Substitutions in a nanobody against a YbhB/YbcL family protein

The binder covers a surface made mostly of loops, mixing prolines and phenylalanines with charged side chains, on a YbhB/YbcL family Raf kinase inhibitor-like protein from Actinomycetes. Every structure, and every gain or loss of binding, is computed rather than measured.

Target: MTPHEPAREGSIRVTGGTGDDCCVQPGVNEGDEIPRRFTCDGIDVSPPLNFTGLPEQTAELAVLVEDPDAPTGTFTHWVMWGIEPDLSGLGEGEAPTGAVQGRNDFGRRAYGGPSPPRGRSHRYVFEVLALSEPLGLAEGASAADLRRATAGKVLASGRLTGRYRRG

Starting nanobody: QVQLVETGGGSVQAGDSLTLSCAASERISSLYILGWYRQVPGKEREPVAALLVLDDRTNYADSVEGRFTISRDNAKNTMYLRMSSLKPEDTAVYYCAALELRRGYQGEQYWGQGTQVTVSS

Here is the predicted structure of the unmutated complex.
């Protein structure tokens, strides 16, 4: 690390499941179309996520799912924190015991799947943050609230990007 | 079915202002995303401005940022695009658009018929 650069935030590997890897439905693959099951056109459940490379000092995890290609600017699909640092992933549709969900841009405290306007493919970024200390955010906090609360506390992060197009 | 009707287009000089209106057949307060797009012949329709009904958050194309303003009036059931400091490159057919929610997720995107805006140098 050079003297003029801040300490580098570590990296987490975030992957989705595939049909070949287990007895569950296919998950999100990097750069690929998100399976319909996890979208507004399916049953709209959160996809399974796997993470590795969490720093040992991790106190809490947060998950943030956003569409940077939405017409209104970045659109929040899922905000969750208070996730135990010893988890290696989340199952399909799972909100772990003790986890706290914030308000997405549909106005709900839940995952909301891809729902882009017809025509163009949008990216959906599943981001996992490893935090140095627990957050004190109230349930229903926004993505902006989460970003403010995590400032200076992110030890490592990772992303998994899928795409989805309606029609 | 949501029907959208644009009005307010016309010919103006560079530097002028113009406000487009879009009347909706259903309550705009119950829609999801309101927007304006424009199309130059031979090119694809491009986004200009969008408004999220949930909290009135807005977004603009870089080419119009600081010059154009999207807004709505729920009582008149109308959305607007106020265009100031118009340039010849703003010449296009302008369309209003609305995306509805159905059961919180699914919805159709509806389009107006379009209104011509012509800006002379």
């Amino acid at each position: 690390m050079t003297p003029h650069e801040p300490a580098r935030e570590g990296s987490i590997r975030v992957t989705g499941g595939t049909g070949d890897d287990c007895c569950v439905q296919p998950g999100v693959n990097e750069g690929d179309e998100i399976p319909r099951r996890f979208t507004c056109d399916g049953i709209d459940v959160s996809p399974p996520l796997n993470f590795t490379g969490l720093p040992e000092q991790t106190a809490e995890l947060a998950v943030l799912v956003e569409d940077p290609d939405a017409p209104t600017g970045t659109f929040t699909h899922w905000v969750m924190w208070g996730i135990e640092p010893d988890l290696s992933g989340l199952g399909e549709g799972e909100a772990p015991t003790g986890a706290v969900q914030g308000r997405n841009d549909f106005g709900r405290r839940a995952y909301g799947g891809p729902s882009p306007p017809r025509g163009r493919s949008h990216r959906y970024v599943f981001e996992v943050l490893a935090l140095s200390e627990p957050l004190g955010l109230a349930e229903g906090a926004s993505a902006a609230d989460l970003r403010r609360a995590t400032a200076g506390k992110v030890l490592a992060s990772g992303r998994l990007t899928g795409r989805y197009r309606r029609g | 079915q949501v029907q959208l009707v644009e009005t307010g287009g016309g010919s103006v000089q560079a530097g002028d202002s113009l406000t487009l209106s879009c009347a909706a057949s259903e309550r705009i307060s119950s829609l999801y995303i309101l927007g304006w797009y424009r199309q130059v012949p031979g090119k694809e329709r491009e986004p200009v401005a969008a408004l999220l009904v949930l909290d009135d958050r807005t977004n603009y194309a870089d080419s119009v940022e600081g010059r154009f303003t999207i807004s709505r009036d729920n009582a008149k059931n109308t959305m607007y695009l106020r265009m100031s400091s118009l340039k010849p490159e703003d010449t296009a057919v302008y369309y209003c658009a609305a995306l509805e929610l159905r059961r919180g997720y699914q919805g159709e995107q509806y389009w107006g018929q379009g209104t011509q805006v012509t800006v002379s140098s």

Numbering is sequential along each chain and follows no antibody scheme. Residues are the binder's unless marked as the target's. Each variant is built on the incumbent, the best design so far, and judged against it.

1. Problem: We need a binder at least as good as the incumbent. Does p.Ala50Gln with p.Gly107Gln clear that bar? Solution: No, it is predicted to fall short. Ala50 in CDR2 rests against target Pro71 and Thr72, while Gly107 in CDR3 has no steady partner. Glutamine may crowd position 50, but no reliable pose emerges, and either substitution could be responsible.

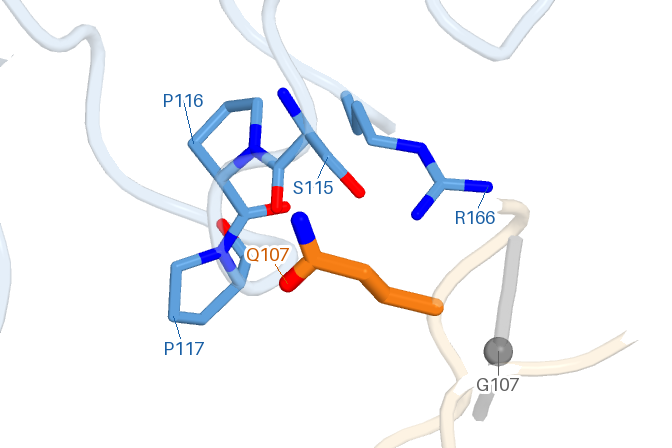
p.Gly107Gln overlaid on the earlier pose near target Ser115, Pro117 and Arg166, with old side chains gray, new ones orange and target residues blue. These views use one predicted model apiece and draw its polar contacts as dashes; the text follows the consensus of the predictions, so the two can differ.

2. Problem: Does p.Ile33Tyr with p.Asn59His improve binding? Solution: No, predicted binding worsens. Ile33 in CDR1 touches target Thr72; Asn59 in CDR2 hydrogen-bonds to the backbone of target Pro71 and lies against Thr72 and Gly73. Two rings may overfill this spot, though the pose is too uncertain to tell.

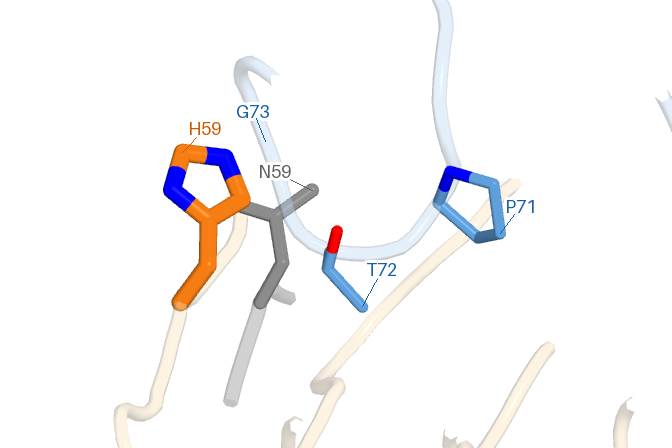
p.Asn59His beside target Pro71, Thr72 and Gly73.

3. Problem: Does the p.Gln109Glu variant show enhanced affinity? Solution: Yes, predicted affinity is enhanced, and this becomes the incumbent. Gln109 in CDR3 only grazes target Pro117; glutamate settles against Pro117 and Arg118 and hydrogen-bonds to the latter's backbone. Negative charge plausibly suits this arginine-bearing loop. Leu101 also gains target Phe106, and the Gly107 backbone bonds to target Arg166, while Tyr105 loses its contact with target Cys40 and its hydrogen bond to target Asp44.

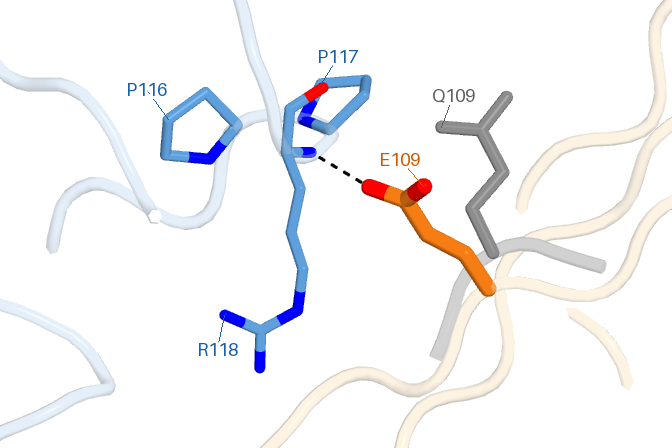
p.Gln109Glu beside target Pro116, Pro117 and Arg118.

4. Problem: Does p.Leu52Val represent an improvement? Solution: No, a large predicted regression. Leu52 in CDR2 spans target Thr72 and Asp105. The variant has no dependable pose; valine, shorter and branched nearer the backbone, probably fits that space poorly.

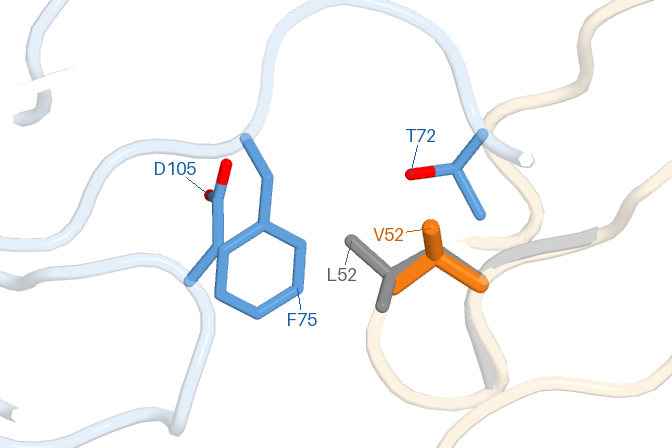
p.Leu52Val overlaid on the earlier pose near target Thr72, Phe75 and Asp105.

5. Problem: Comment on whether p.Leu99Phe favours or disfavours binding. Solution: It is predicted to do neither, so leucine stays. Leu99 in CDR3 has no steady partner, whereas phenylalanine reaches target Pro117. Aromatic rings often pair well with proline, but this contact brings no evident benefit.

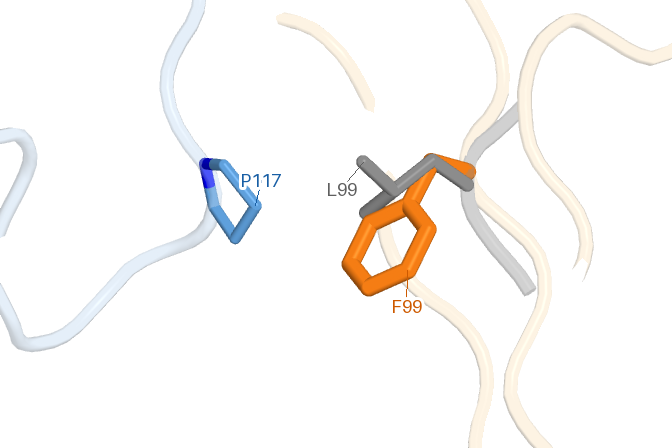
p.Leu99Phe beside target Pro117.

6. Problem: Does p.Tyr32Trp with p.Asn59Ser at least match the incumbent? Solution: No, it is predicted to fall far short. Tyr32 in CDR1 lies against target Phe75 and Phe106. Tryptophan may be too bulky there, or serine too short for Asn59's hydrogen bond; no trustworthy pose emerges.

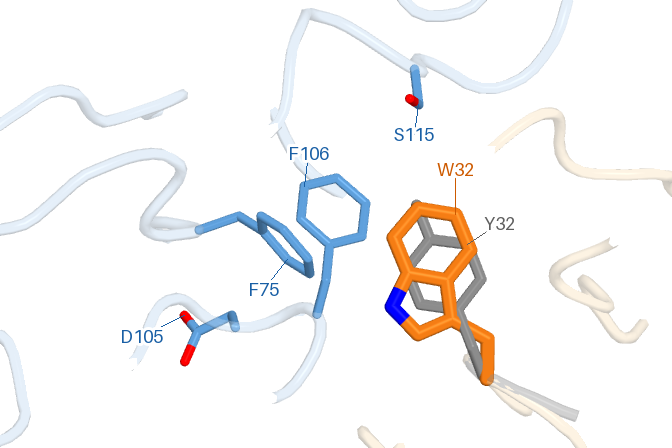
p.Tyr32Trp near target Phe75 and Phe106.

7. Problem: Does p.Thr58Leu with p.Asn59Gln improve binding? Solution: No, predicted binding is much worse, with no settled pose. Thr58 in CDR2 merely brushes target Thr72. Glutamine keeps Asn59's amide, but its extra carbon may misplace that group beside target Pro71. The leucine could also contribute.

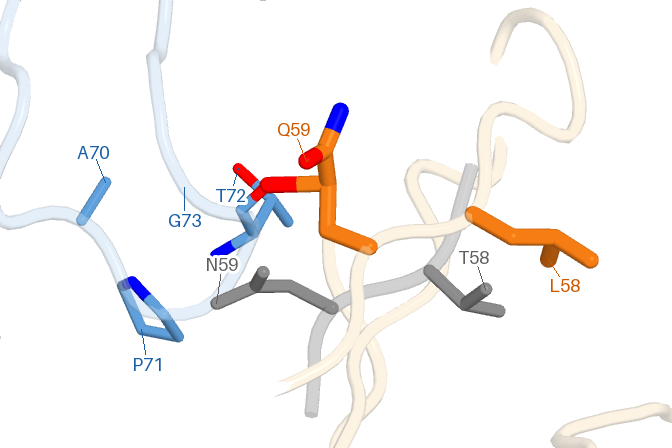
p.Thr58Leu and p.Asn59Gln near target Pro71, Thr72 and Gly73.

8. Problem: Does p.Leu52Lys with p.Asn59Trp enhance affinity? Solution: No, predicted affinity is greatly diminished, and the pose is unresolved. Both original residues touch target Thr72. Lysine might pair with target Asp105, but it brings charge to a spot leucine fills, while tryptophan greatly enlarges position 59. Their effects cannot be separated.

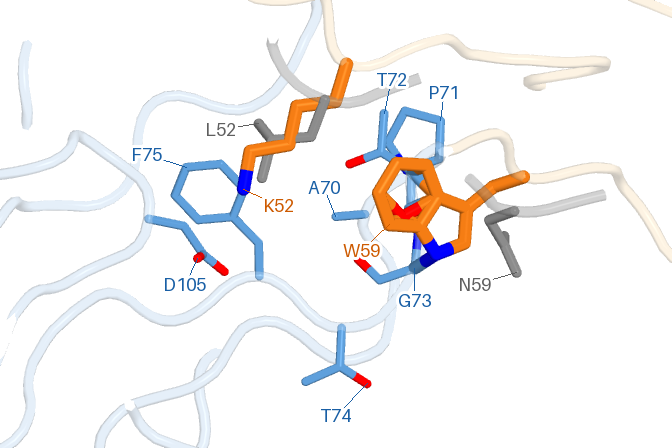
p.Leu52Lys and p.Asn59Trp near target Pro71, Thr72, Phe75 and Asp105.

9. Problem: Does p.Leu31Phe with p.Thr58Ser represent an improvement? Solution: Yes, a predicted improvement, and both are carried forward. Position 31 in CDR1 has no steady contact before or after, and position 58 still just skims target Thr72. Elsewhere, Leu52 gains target Phe75 and the Gly104 backbone bonds to target Arg108, while Gly107 loses its bond to target Arg166. The benefit may be indirect, through loop shape.

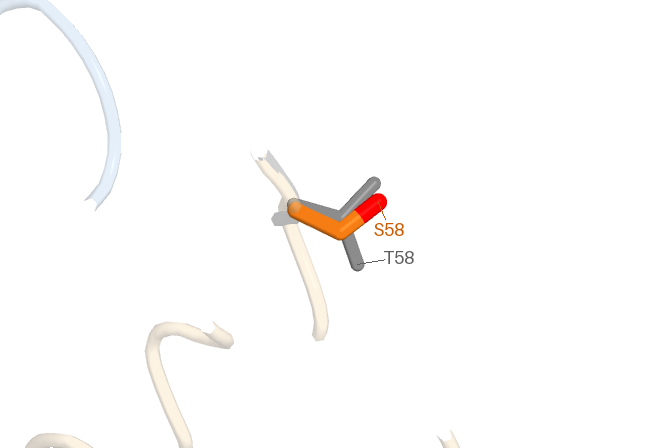
p.Thr58Ser, with no target residue close enough to draw.

10. Problem: Comment on whether p.Gln106Tyr favours or disfavours binding. Solution: It is predicted to disfavour binding. Gln106 in CDR3 touches target Ser115. Tyrosine keeps that, adds target Cys40 and Phe106, and bonds through its backbone to target Arg166. However, Gly104 loses its bond to target Arg108, so accommodating the ring may shift the loop at a net cost.

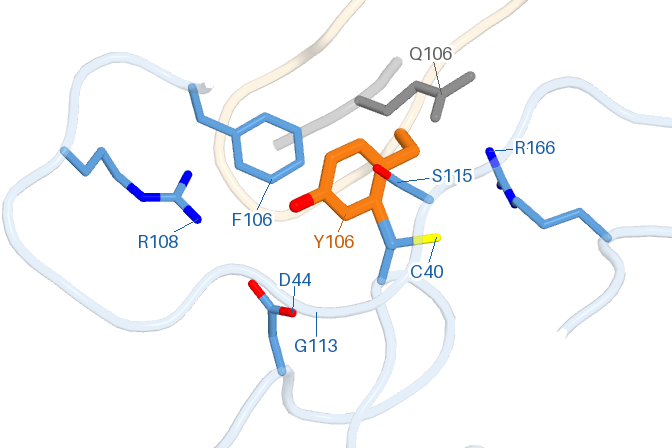
p.Gln106Tyr near target Cys40, Phe106, Ser115 and Arg166.

11. Problem: We again need to equal or beat the incumbent. Does p.Tyr32Trp with p.Leu101Thr manage it? Solution: No, it is predicted to fall well short. Tryptophan retains target Phe75 and Phe106, but the smaller, polar threonine gives up Leu101's contact with Phe106. Leu52 also loses target Phe75, Leu54 loses target Gly107, and Gly104 loses its bond to target Arg108. Poorer hydrophobic cover is a plausible cause, though neither substitution is isolated.

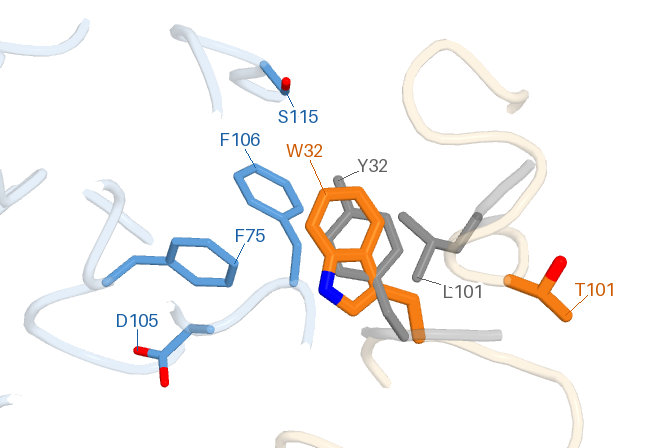
p.Tyr32Trp and p.Leu101Thr near target Phe75 and Phe106.

12. Problem: Does p.Asp56Gly with p.Leu99Asp improve binding? Solution: Yes, predicted binding improves, and both join the incumbent. Position 56 in CDR2 has no steady partner either way. Leu99 by now touches target Pro117, a contact aspartate loses, and Glu109 no longer nestles against target Arg118. These contacts do not explain the gain.

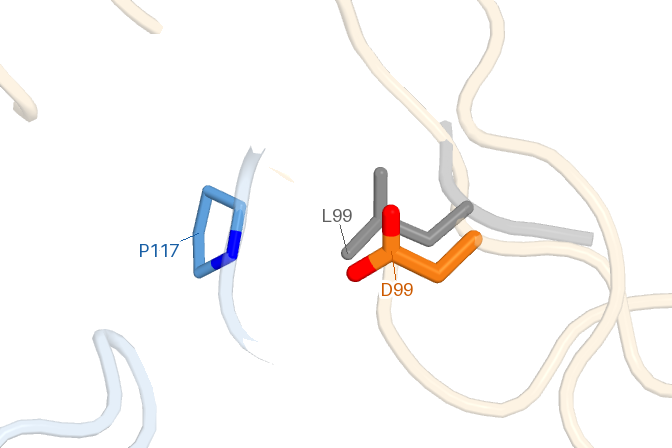
p.Leu99Asp near target Pro117.

13. Problem: Does the p.Asn59Val variant show enhanced affinity? Solution: No, predicted affinity drops sharply, and no reliable pose is found. Valine's side chain cannot hydrogen-bond to the backbone of target Pro71. This substitution stands alone, and with the earlier polar replacements it suggests that both asparagine's amide and its shape matter.

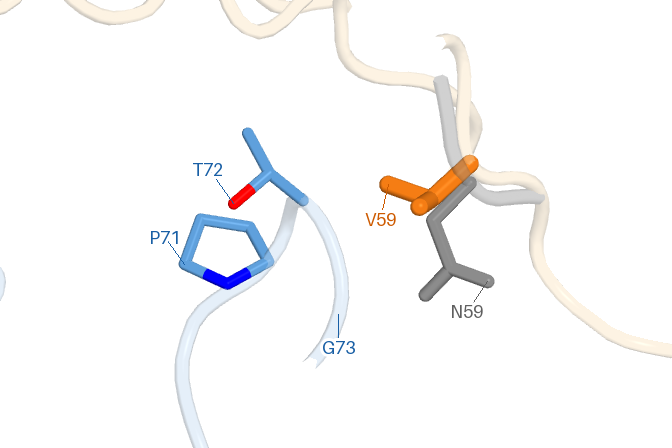
p.Asn59Val overlaid on the earlier pose near target Pro71, Thr72 and Gly73.

14. Problem: Does p.Leu52Phe represent an improvement? Solution: No, a large predicted regression, without a dependable pose. Leu52 sits among target Thr72, Phe75 and Asp105. Since smaller valine and larger phenylalanine both fare badly, the site seems to need leucine's shape as well as its hydrophobicity.

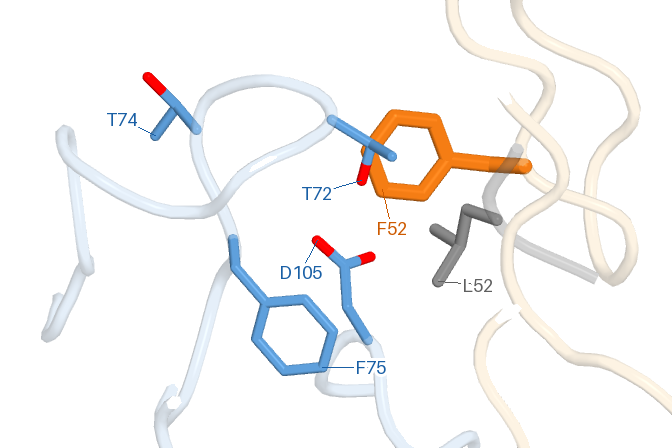
p.Leu52Phe near target Thr72, Phe75 and Asp105.

15. Problem: Comment on whether p.Ser58Asn with p.Gly104Asp favours or disfavours binding. Solution: The pair is predicted to disfavour it strongly. Position 58 still only grazes target Thr72. Asp104 forms no steady contact, forfeiting glycine's backbone bond to target Arg108; Gln106 loses target Ser115, although Gly107 regains its bond to target Arg166. CDR3 may need glycine's flexibility here, but the asparagine cannot be excluded.

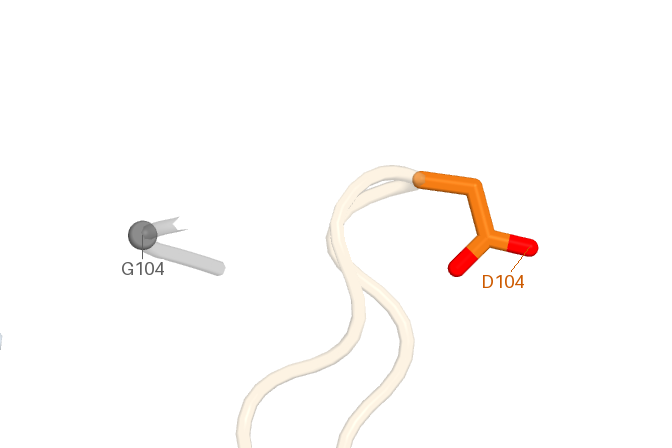
p.Gly104Asp with the old binder overlaid on the new pose and no target residue close enough to draw.

16. Problem: Is p.Leu51Asn with p.Glu108Asp at least as good as the incumbent? Solution: No, it is predicted to fall short. Position 51 brushes target Thr72 either way. Glu108 forms a salt bridge with target Arg118 that aspartate loses, probably for lack of reach. CDR2 contacts also change: Leu52 loses target Phe75, and Leu54 trades target Asp105 and Gly107 for Phe106. Either substitution could be costly.

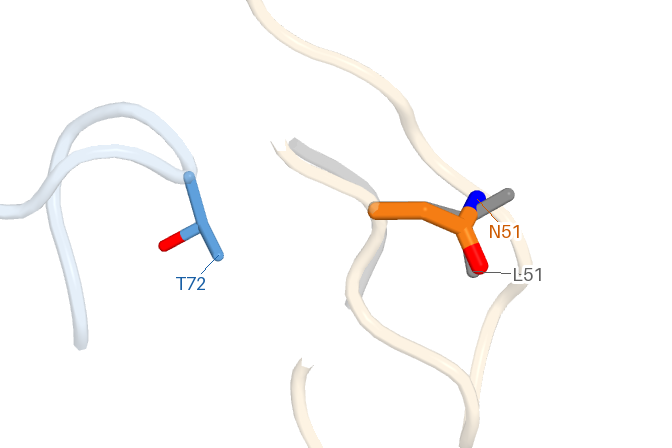
p.Leu51Asn beside target Thr72.

17. Problem: Does p.Leu54Asp improve binding? Solution: No, predicted binding is far worse, and the pose is uncertain. Leu54 in CDR2 covers target Arg103, Asp105 and Gly107. Aspartate presumably sacrifices that nonpolar cover and is repelled by target Asp105, despite the nearby arginine.

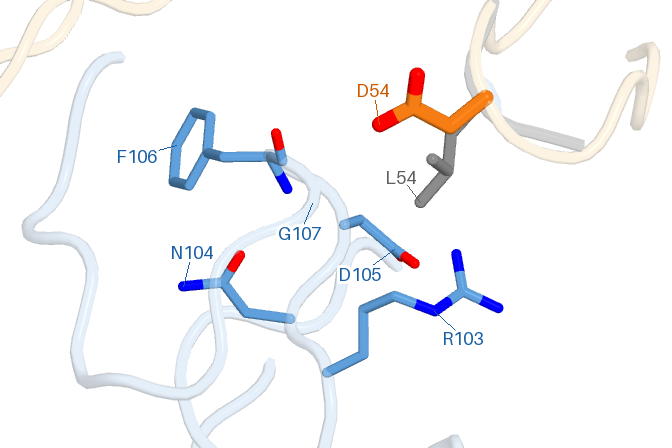
p.Leu54Asp overlaid on the earlier pose near target Arg103, Asp105 and Gly107.

18. Problem: Does p.Arg57Thr with p.Gln106Thr enhance affinity? Solution: No, predicted affinity is greatly diminished. Arg57 in CDR2 forms a salt bridge with target Asp105 and hydrogen-bonds to the backbone of target Thr74; Gln106 now meets target Cys40, Phe106 and Ser115. Short, neutral threonines probably cannot replace these contacts, but no credible pose emerges, and the loss cannot be apportioned.

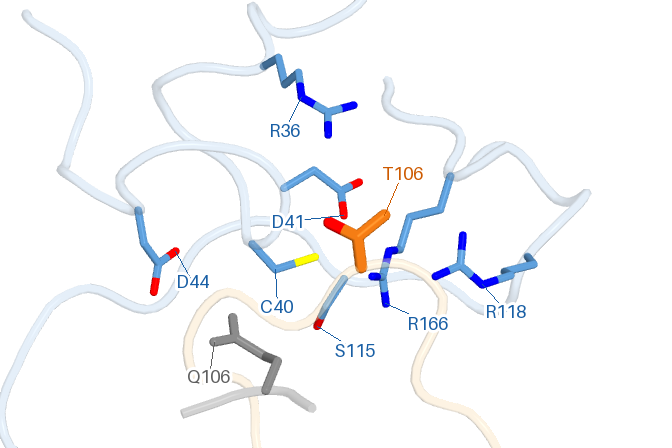
p.Gln106Thr overlaid on the earlier pose near target Cys40, Ser115 and Arg166.

The best design is variant 12, carrying p.Leu31Phe, p.Asp56Gly, p.Thr58Ser, p.Leu99Asp and p.Gln109Glu. It is predicted to bind far better than the starting nanobody, with a confidently modelled interface.

Final nanobody: QVQLVETGGGSVQAGDSLTLSCAASERISSFYILGWYRQVPGKEREPVAALLVLDGRSNYADSVEGRFTISRDNAKNTMYLRMSSLKPEDTAVYYCAADELRRGYQGEEYWGQGTQVTVSS

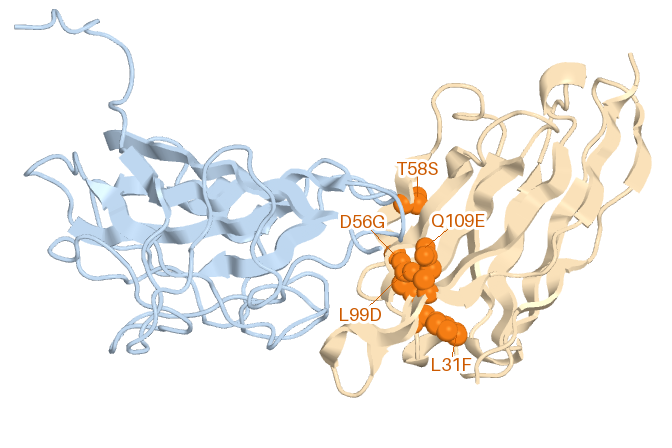
The final complex, with the target pale blue, the binder pale orange and side chains that differ from the start as orange spheres.

What does this target want? Around target Pro71 to Phe75, the predictions favour a close fit: asparagine at 59 and leucine at 52, supported by small Ala50 and nonpolar Ile33. Around target Asp105 and Phe106, they favour leucine at 54, alongside aromatic Tyr32, hydrophobic Leu101 and positive Arg57. In CDR3, they favour glutamate at 109 and glutamine over tyrosine at 106, with flexible Gly104 and Tyr105 meeting target Arg108, and Glu108 reaching target Arg118. The evidence is firmest at 52, 54, 59, 106 and 109, where substitutions are tested alone. The predictions argue against resizing Leu52, replacing Asn59, putting an acid at 54, or adding aromatic bulk merely to make more contacts.